Client: The target is a SnoaL-like protein, with this sequence: MSTARTVTLEELTRALRDAWDADTCAPEDRPAWSPQNPARGQCITTVLVVHDFLGGELVRGEVHVGGQQVDYHWWNRLADGTEIDLTREQFGADELVTGRQMVERPTGPHRVEREYERLSTRVLDRLDAADDPKTR

The starting minibinder is: MSFDIEDLSPEDLRQIVNFVIKGNPKISAKFLARRFGLTPDQAEELLRKRLGGEPKYRRRIEEIVRYLRQ

The predicted pose of the binder on its target:
């Protein structure tokens, strides 16, 4: 069996978690971002990176606090039907995620394009570092 | 040693095609060059072979190759 160059979900997840920072989250979430909750505000940029590598569909739900919708939440559904929500941990106990709708990925420039490009580039940097023979 | 396109596994090809179809052209170019070591000529050959028959990807392929040749 040849050595696979395909990036697995496990490798991608580790690279994403290591890459999350204030400048990879949605702009409106940047003030709330902290190292203690590195997933905060990362759902949109993260789902785009996962979609690039693993395909599937984008899923969207609602975030409710005290019975009021305050935001949307995005995650991925892989081709085999498995749903992957790497950023669900961002939410505290008072933030309830409900509903689900399959949504199309925007074509062309979007609100988080720069943050997505930063996250993607850092993920590639992390994957390259993990594969470097000098570090093995 | 240069990478040979014919050494790509079916899994590699699926991820490459998926990334190229889903990602933006700049990030797709980085992915091809950094993960698979493709030269611009190799990437152009691969993408035209796999996606060149679909007109909706023609501009995207051209943009990716342009980024690779920068």
């Amino acid at each position: 069996m040849s050595t696979a160059r395909t990036v697995t979900l496990e490798e991608l997840t580790r690279a994403l978690r290591d890459a999350w920072d204030a400048d990879t989250c949605a702009p409106e979430d940047r003030p709330a971002w902290s190292p203690q909750n590195p997933a905060r505000g990362q759902c949109i940029t993260t789902v785009l990176v996962v979609h690039d590598f693993l395909g599937g569909e984008l899923v969207r739900g609602e975030v409710h606090v005290g019975g009021q919708q305050v935001d949307y939440h995005w995650w991925n559904r892989l081709a085999d039907g498995t749903e992957i929500d790497l950023t669900r941990e961002q939410f505290g106990a008072d933030e309830l995620v409900t509903g689900r709708q399959m949504v199309e990925r925007p074509t062309g420039p979007h609100r988080v394009e720069r943050e997505y490009e930063r996250l993607s580039t850092r993920v590639l940097d992390r994957l390259d570092a993990a594969d470097d023979p000098k570090t093995r | 040693m240069s990478f040979d396109i014919e050494d790509l596994s079916p899994e590699d090809l699926r991820q490459i095609v998926n990334f190229v179809i889903k990602g933006n052209p700049k990030i797709s170019a980085k992915f091809l060059a950094r993960r698979f070591g493709l030269t611009p000529d190799q990437a152009e050959e691969l993408l035209r072979k796999r996606l060149g028959g679909e007109p909706k990807y023609r501009r995207r392929i051209e943009e990716i190759v342009r980024y690779l040749r920068q």

Consultant: None of these binders has been made or tested, so every structure and binding effect here is a prediction.

Client: The first trial is K22N, in the binder's second helix. What happens?

Consultant: It is expected to help. K22 lies against target H51 and hydrogen-bonds through its backbone to target R105. Asparagine keeps both contacts and adds a hydrogen bond to the H51 backbone, which may suit a short polar side chain. Binder N18 gives up its bonds to the backbone of target H51 and D52, settling against G55. K22N enters the working design.

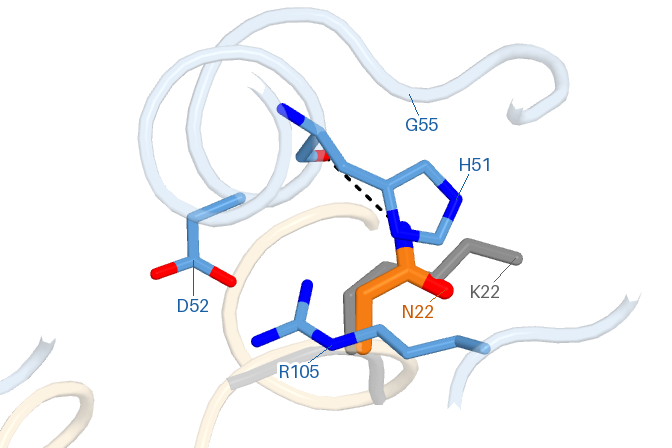
K22N near target H51, D52, G55 and R105, with the old side chain gray, the new one orange and the target's residues blue. Here and below, any dashes link polar atoms that lie close in one sampled model; the discussion ignores those that don't recur across predictions.

Client: What about Q15N+N22R+K26W?

Consultant: Predicted binding is greatly reduced, and the binder can no longer be placed reliably. The edits shorten Q15, which hydrogen-bonds to the backbone of target V7 and F53, replace the new asparagine, and add a bulky ring near target E117. Any of them could be responsible.

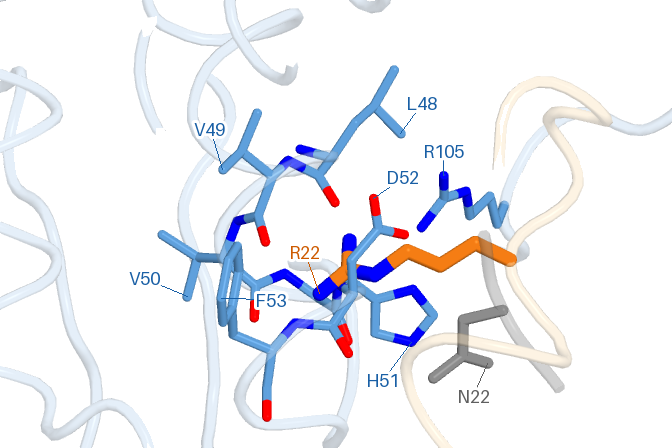
N22R near target H51, D52 and R105, with the variant laid onto the earlier design's pose.

Client: And R35F, in the third helix?

Consultant: That is predicted to be deleterious. R35 touches target L124 and forms salt bridges with D128 and D131. Phenylalanine instead meets target R5, V7 and L127, while binder N22 loses its bond to the H51 backbone. A large ring with no polar groups may fit this partly charged patch poorly.

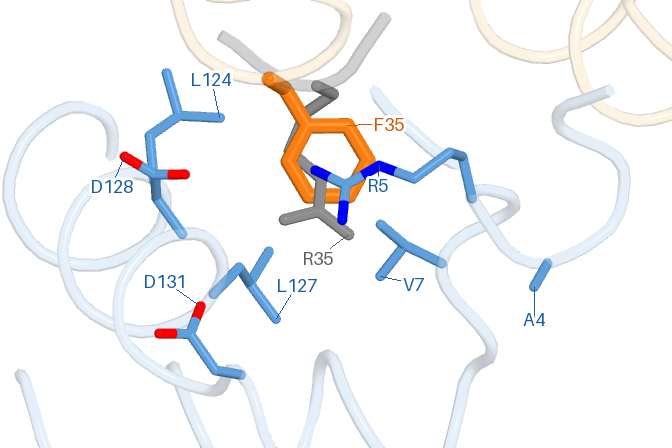
R35F among target R5, V7, L124, L127, D128 and D131.

Client: How does I27K fare?

Consultant: It is expected to hurt badly. I27 nestles against Y116, E117 and S120 on a target helix, and with lysine no dependable binding arrangement emerges. Despite the nearby glutamate, the site probably favors nonpolar packing over a charge.

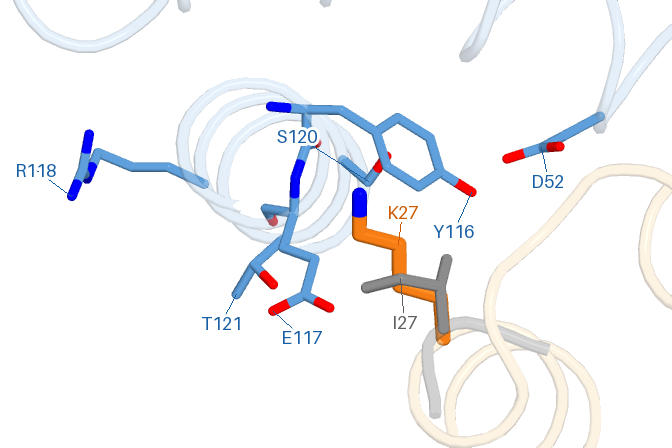
I27K near target Y116, E117 and S120, with the variant laid onto the earlier design's pose.

Client: What does G23R do in the loop between those binder helices?

Consultant: Predicted binding is sharply reduced. G23 hydrogen-bonds to target D52 through its backbone. Arginine replaces that with a salt bridge to D52 and hydrogen bonds to target Y116 and S120, but binder N22 loses its hold on H51. I infer that making room for a long side chain disturbs a close-fitting loop.

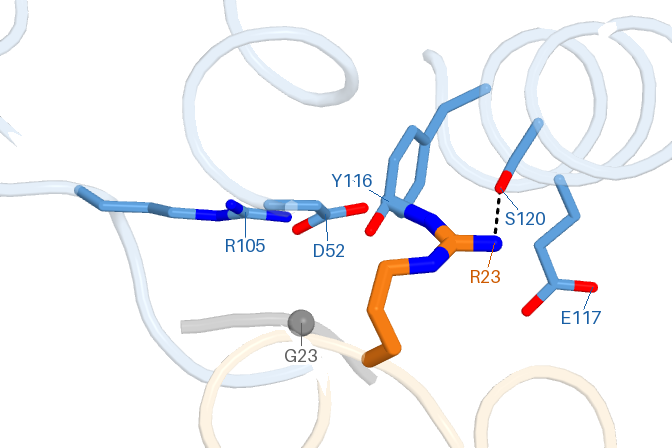
G23R among target D52, R105, Y116, E117 and S120.

Client: Next is N24D+R34K+R35K.

Consultant: This combination is expected to hurt. Binder N24 hydrogen-bonds to target E117, whereas aspartate puts a negative charge near target E113. The lysines keep salt bridges to target D125 and D131, but neither pairs with D128 as the arginines do. Repulsion and lost pairing are both plausible causes, and this trial cannot separate them.

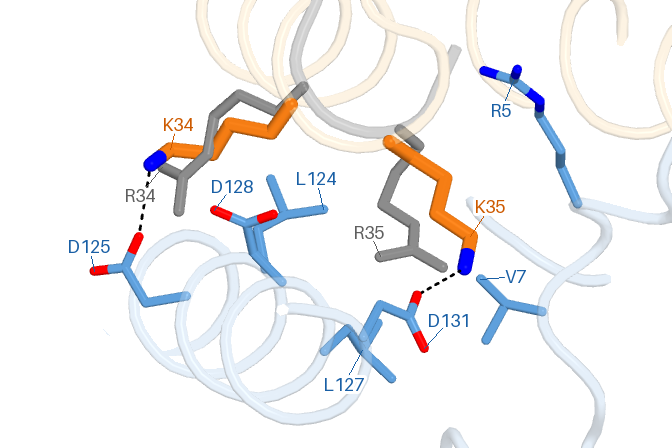
R34K and R35K near target R5, V7, D125, D128 and D131.

Client: And N18G, back in the second helix?

Consultant: Predicted binding is improved. N18 rests against target G55, while glycine only grazes D52, and binder F19 loses its backbone hydrogen bond to D52. The contacts do not explain the gain, though removing the side chain might relieve crowding. N18G joins K22N in the working design.

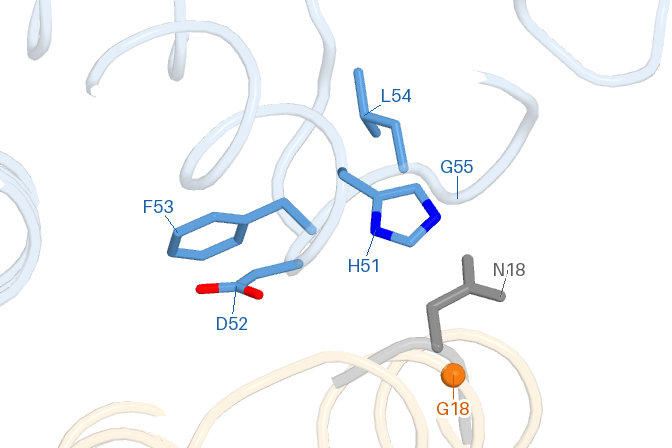
N18G beside the target stretch from H51 to G55.

Client: What comes of K30M?

Consultant: It is predicted to be neutral. A hydrogen bond to target T121 gives way to nonpolar contact with T121 and L124, and binder N24 loses a bond to target E113. The gains and losses may roughly cancel. The working design keeps K30.

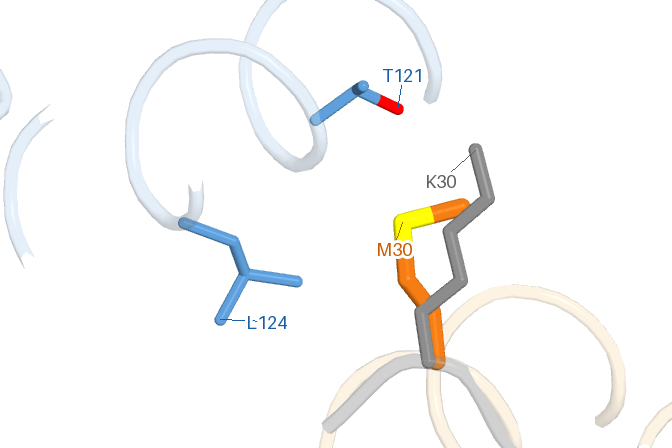
K30M beside target T121 and L124.

Client: How about F3W, in the first helix?

Consultant: Predicted binding is essentially unchanged. Either ring leans on target R5, and the larger one finds no new partner, so the edit is not kept.

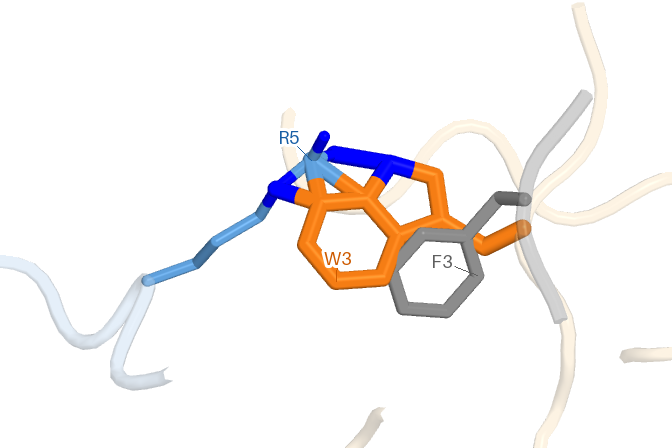
F3W next to target R5.

Client: What is the result for F19Y?

Consultant: It is predicted to be strongly deleterious. F19 sits against target D52 and F53. Tyrosine does too, and its hydroxyl adds a hydrogen bond to target S120. The contacts alone do not account for the loss, but a snug site may have little room for the extra polar group.

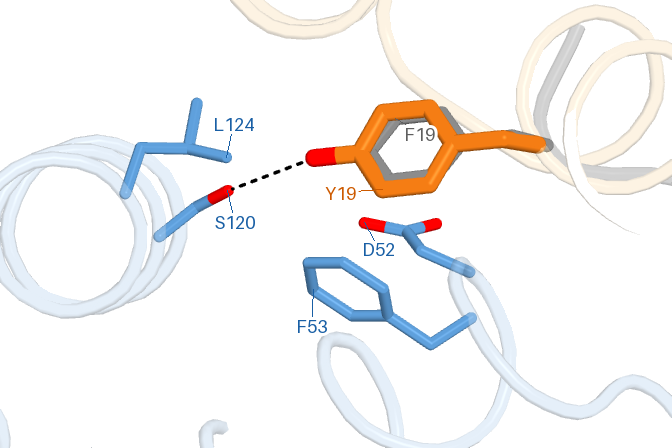
F19Y among target D52, F53, S120 and L124.

Client: And D12L?

Consultant: The edit is expected to hurt. D12, early in the binder's second helix, hydrogen-bonds with both the side chain and backbone of target T6. Leucine merely lies along target A4, R5 and T6, and binder F36 loses contact with R5. Nonpolar contact seems a poor substitute for those bonds.

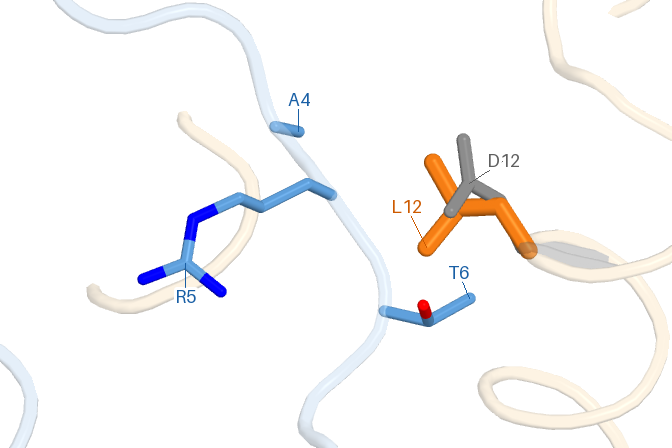
D12L beside target A4, R5 and T6.

Client: What happens with F31L?

Consultant: Predicted binding is reduced. F31 contacts target F53 from the binder's third helix. Leucine touches target D52, F53 and L124, but the binder adopts a different pose, so this is no simple gain of contacts. The aromatic ring may help set how the binder sits.

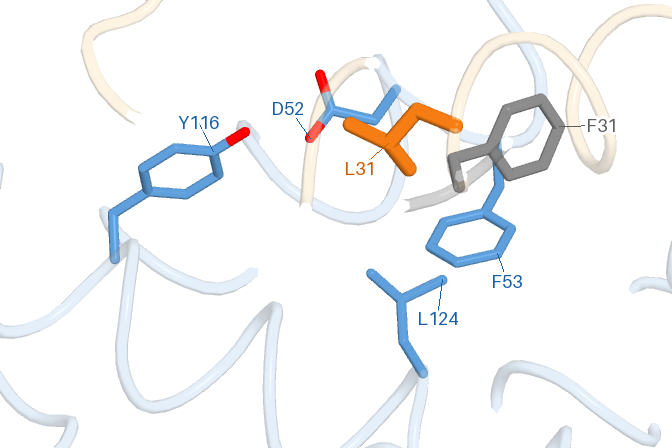
F31L among target D52, F53, Y116 and L124.

Client: What about R34K alone?

Consultant: It is predicted to be neutral. Lysine keeps the contact with target L124 and the salt bridge to D125, but not the bridge to D128. Binder R35 also leaves D128, gaining contacts with target V7 and the R5 backbone. Pairing with D128 therefore looks dispensable here. R34 stays in the working design.

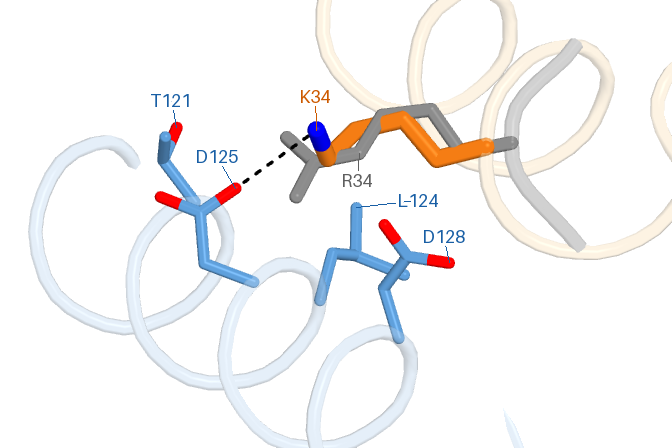
R34K near target T121, L124, D125 and D128.

Client: And F19M+I27M+R34K?

Consultant: Together they are expected to hurt severely. The methionines touch the same target residues as before, D52 and F53 from position 19 and Y116, E117 and S120 from position 27. K34 pairs with target D125, and binder G23 loses its bond to D52. Since R34K alone makes little difference, suspicion falls on one or both flexible methionines, or on the combination.

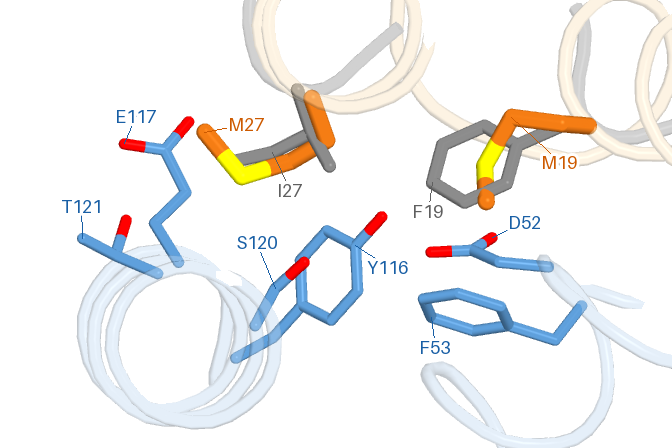
F19M and I27M near target D52, F53, Y116, E117 and S120.

Client: How does K26R do?

Consultant: Predicted binding stays about the same. In the working design K26 forms a salt bridge with target E117, and arginine does likewise. Either positive side chain appears to serve, and lysine is retained.

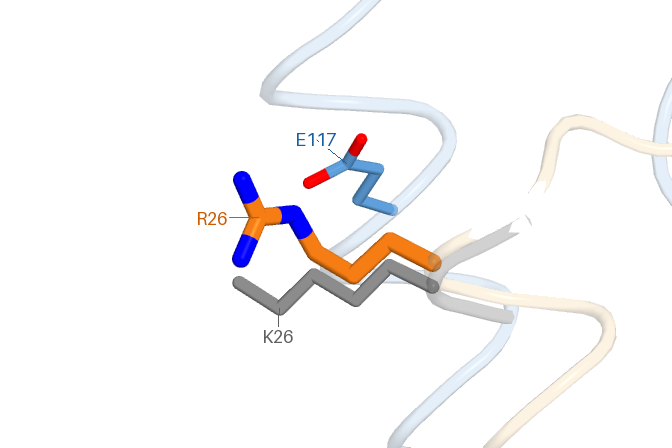
K26R beside target E117.

Client: What about D12R?

Consultant: Predicted binding is much reduced. The hydrogen bonds to target T6 vanish, replaced by one to the A4 backbone. Binder Q15 loses its packing against target F53, and binder F36 leaves R5. As with leucine, losing the bonds to T6 is a likely cause, perhaps aggravated by a positive charge near target R5.

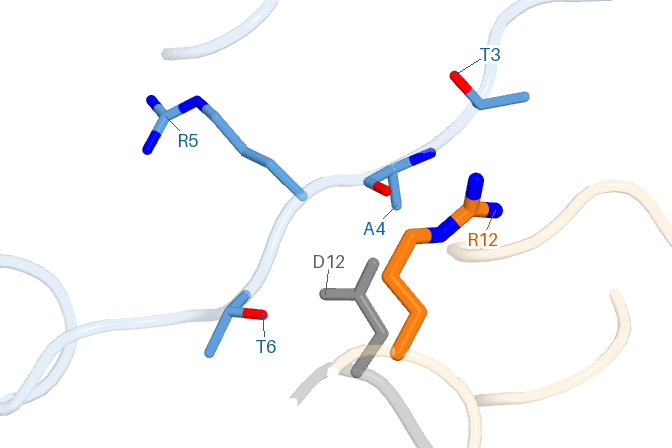
D12R beside target T3, A4, R5 and T6.

Client: Next is F3N+I27L+R35H.

Consultant: This set is predicted to be beneficial. Unlike F3, N3 has no lasting contact with the target. L27 preserves the packing against target Y116, E117 and S120. H35 gives up the salt bridges to target D128 and D131, instead hydrogen-bonding to the R5 backbone and touching V7. No single edit can take the credit, but those bridges are evidently not essential, so their loss may not be the whole story for R35F. All three edits enter the working design.

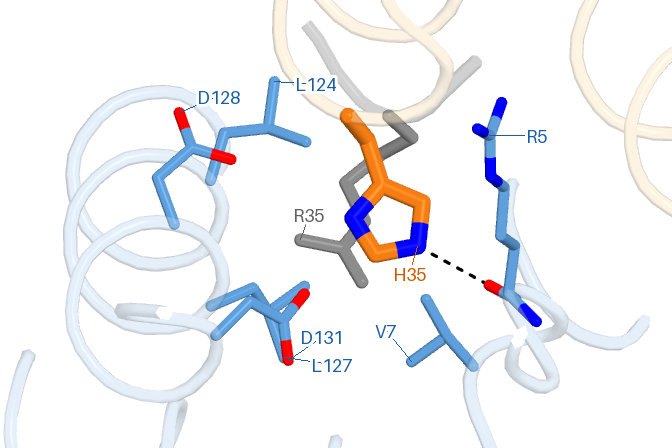
R35H among target R5, V7, L124, L127, D128 and D131.

Client: What does Q15F do?

Consultant: It is expected to hurt a great deal. Phenylalanine still touches target T6, V7 and F53, but cannot make glutamine's hydrogen bonds to the V7 and F53 backbone. Bonds from binder D12 to target T6 and from binder G23 to target D52 also disappear. Glutamine's amide probably ties these two parts of the target site to the binder.

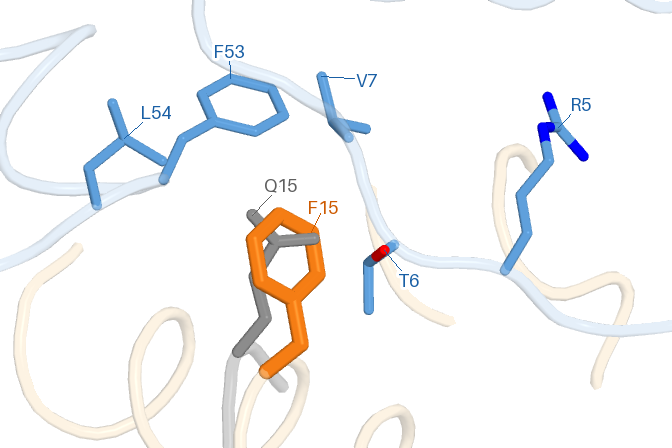
Q15F among target T6, V7, F53 and L54.

Client: And F19I?

Consultant: Predicted binding is greatly reduced. Isoleucine still meets target F53 and makes a backbone hydrogen bond with D52, but the ring's packing against D52 is gone, as is binder G23's bond to it. Taken with the tyrosine result, this suggests a site closely matched to phenylalanine's shape.

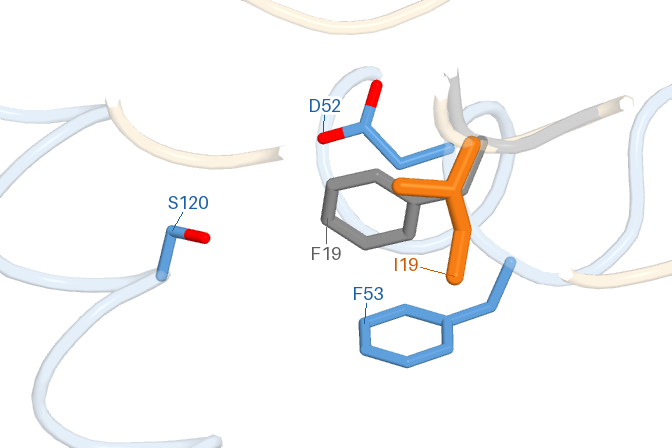
F19I near target D52, F53 and S120.

Client: Which design comes out best overall?

Consultant: The one carrying F3N+N18G+K22N+I27L+R35H. Its predicted binding is greatly improved over the start, and its interface is modelled with confidence.

Its sequence is: MSNDIEDLSPEDLRQIVGFVINGNPKLSAKFLARHFGLTPDQAEELLRKRLGGEPKYRRRIEEIVRYLRQ

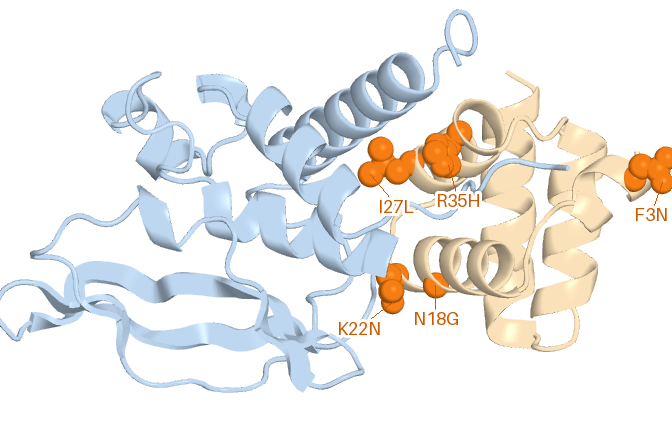
The whole final complex, with the target pale blue, the binder pale orange and the side chains that differ from the start as orange spheres.

Client: So what does this target want from a binder?

Consultant: The predictions favor a close fit around target D52 and F53, flanked by specific hydrogen bonds. On the binder, that means phenylalanine at 19 and 31, and isoleucine or leucine at 27 against target Y116, E117 and S120. They favor aspartate at 12 to bond with target T6, glutamine at 15 for the V7 and F53 backbone, and asparagine at 22 for the H51 backbone. Glycine suits 18, and also 23, where the binder's backbone meets target D52.

Binder positions 3, 26, 30 and 34 look more forgiving, with lysine or arginine serving at 26 and 34 opposite acidic target residues. Histidine at 35 is favored as part of a combination.

The predictions argue against a long side chain at 23, lysine at 27, phenylalanine at 35, reshaping the rings at 19 or 31, and giving up the hydrogen bonds at 12 or 15. A new salt bridge or hydrogen bond is no guarantee of better predicted binding if it compromises the fit.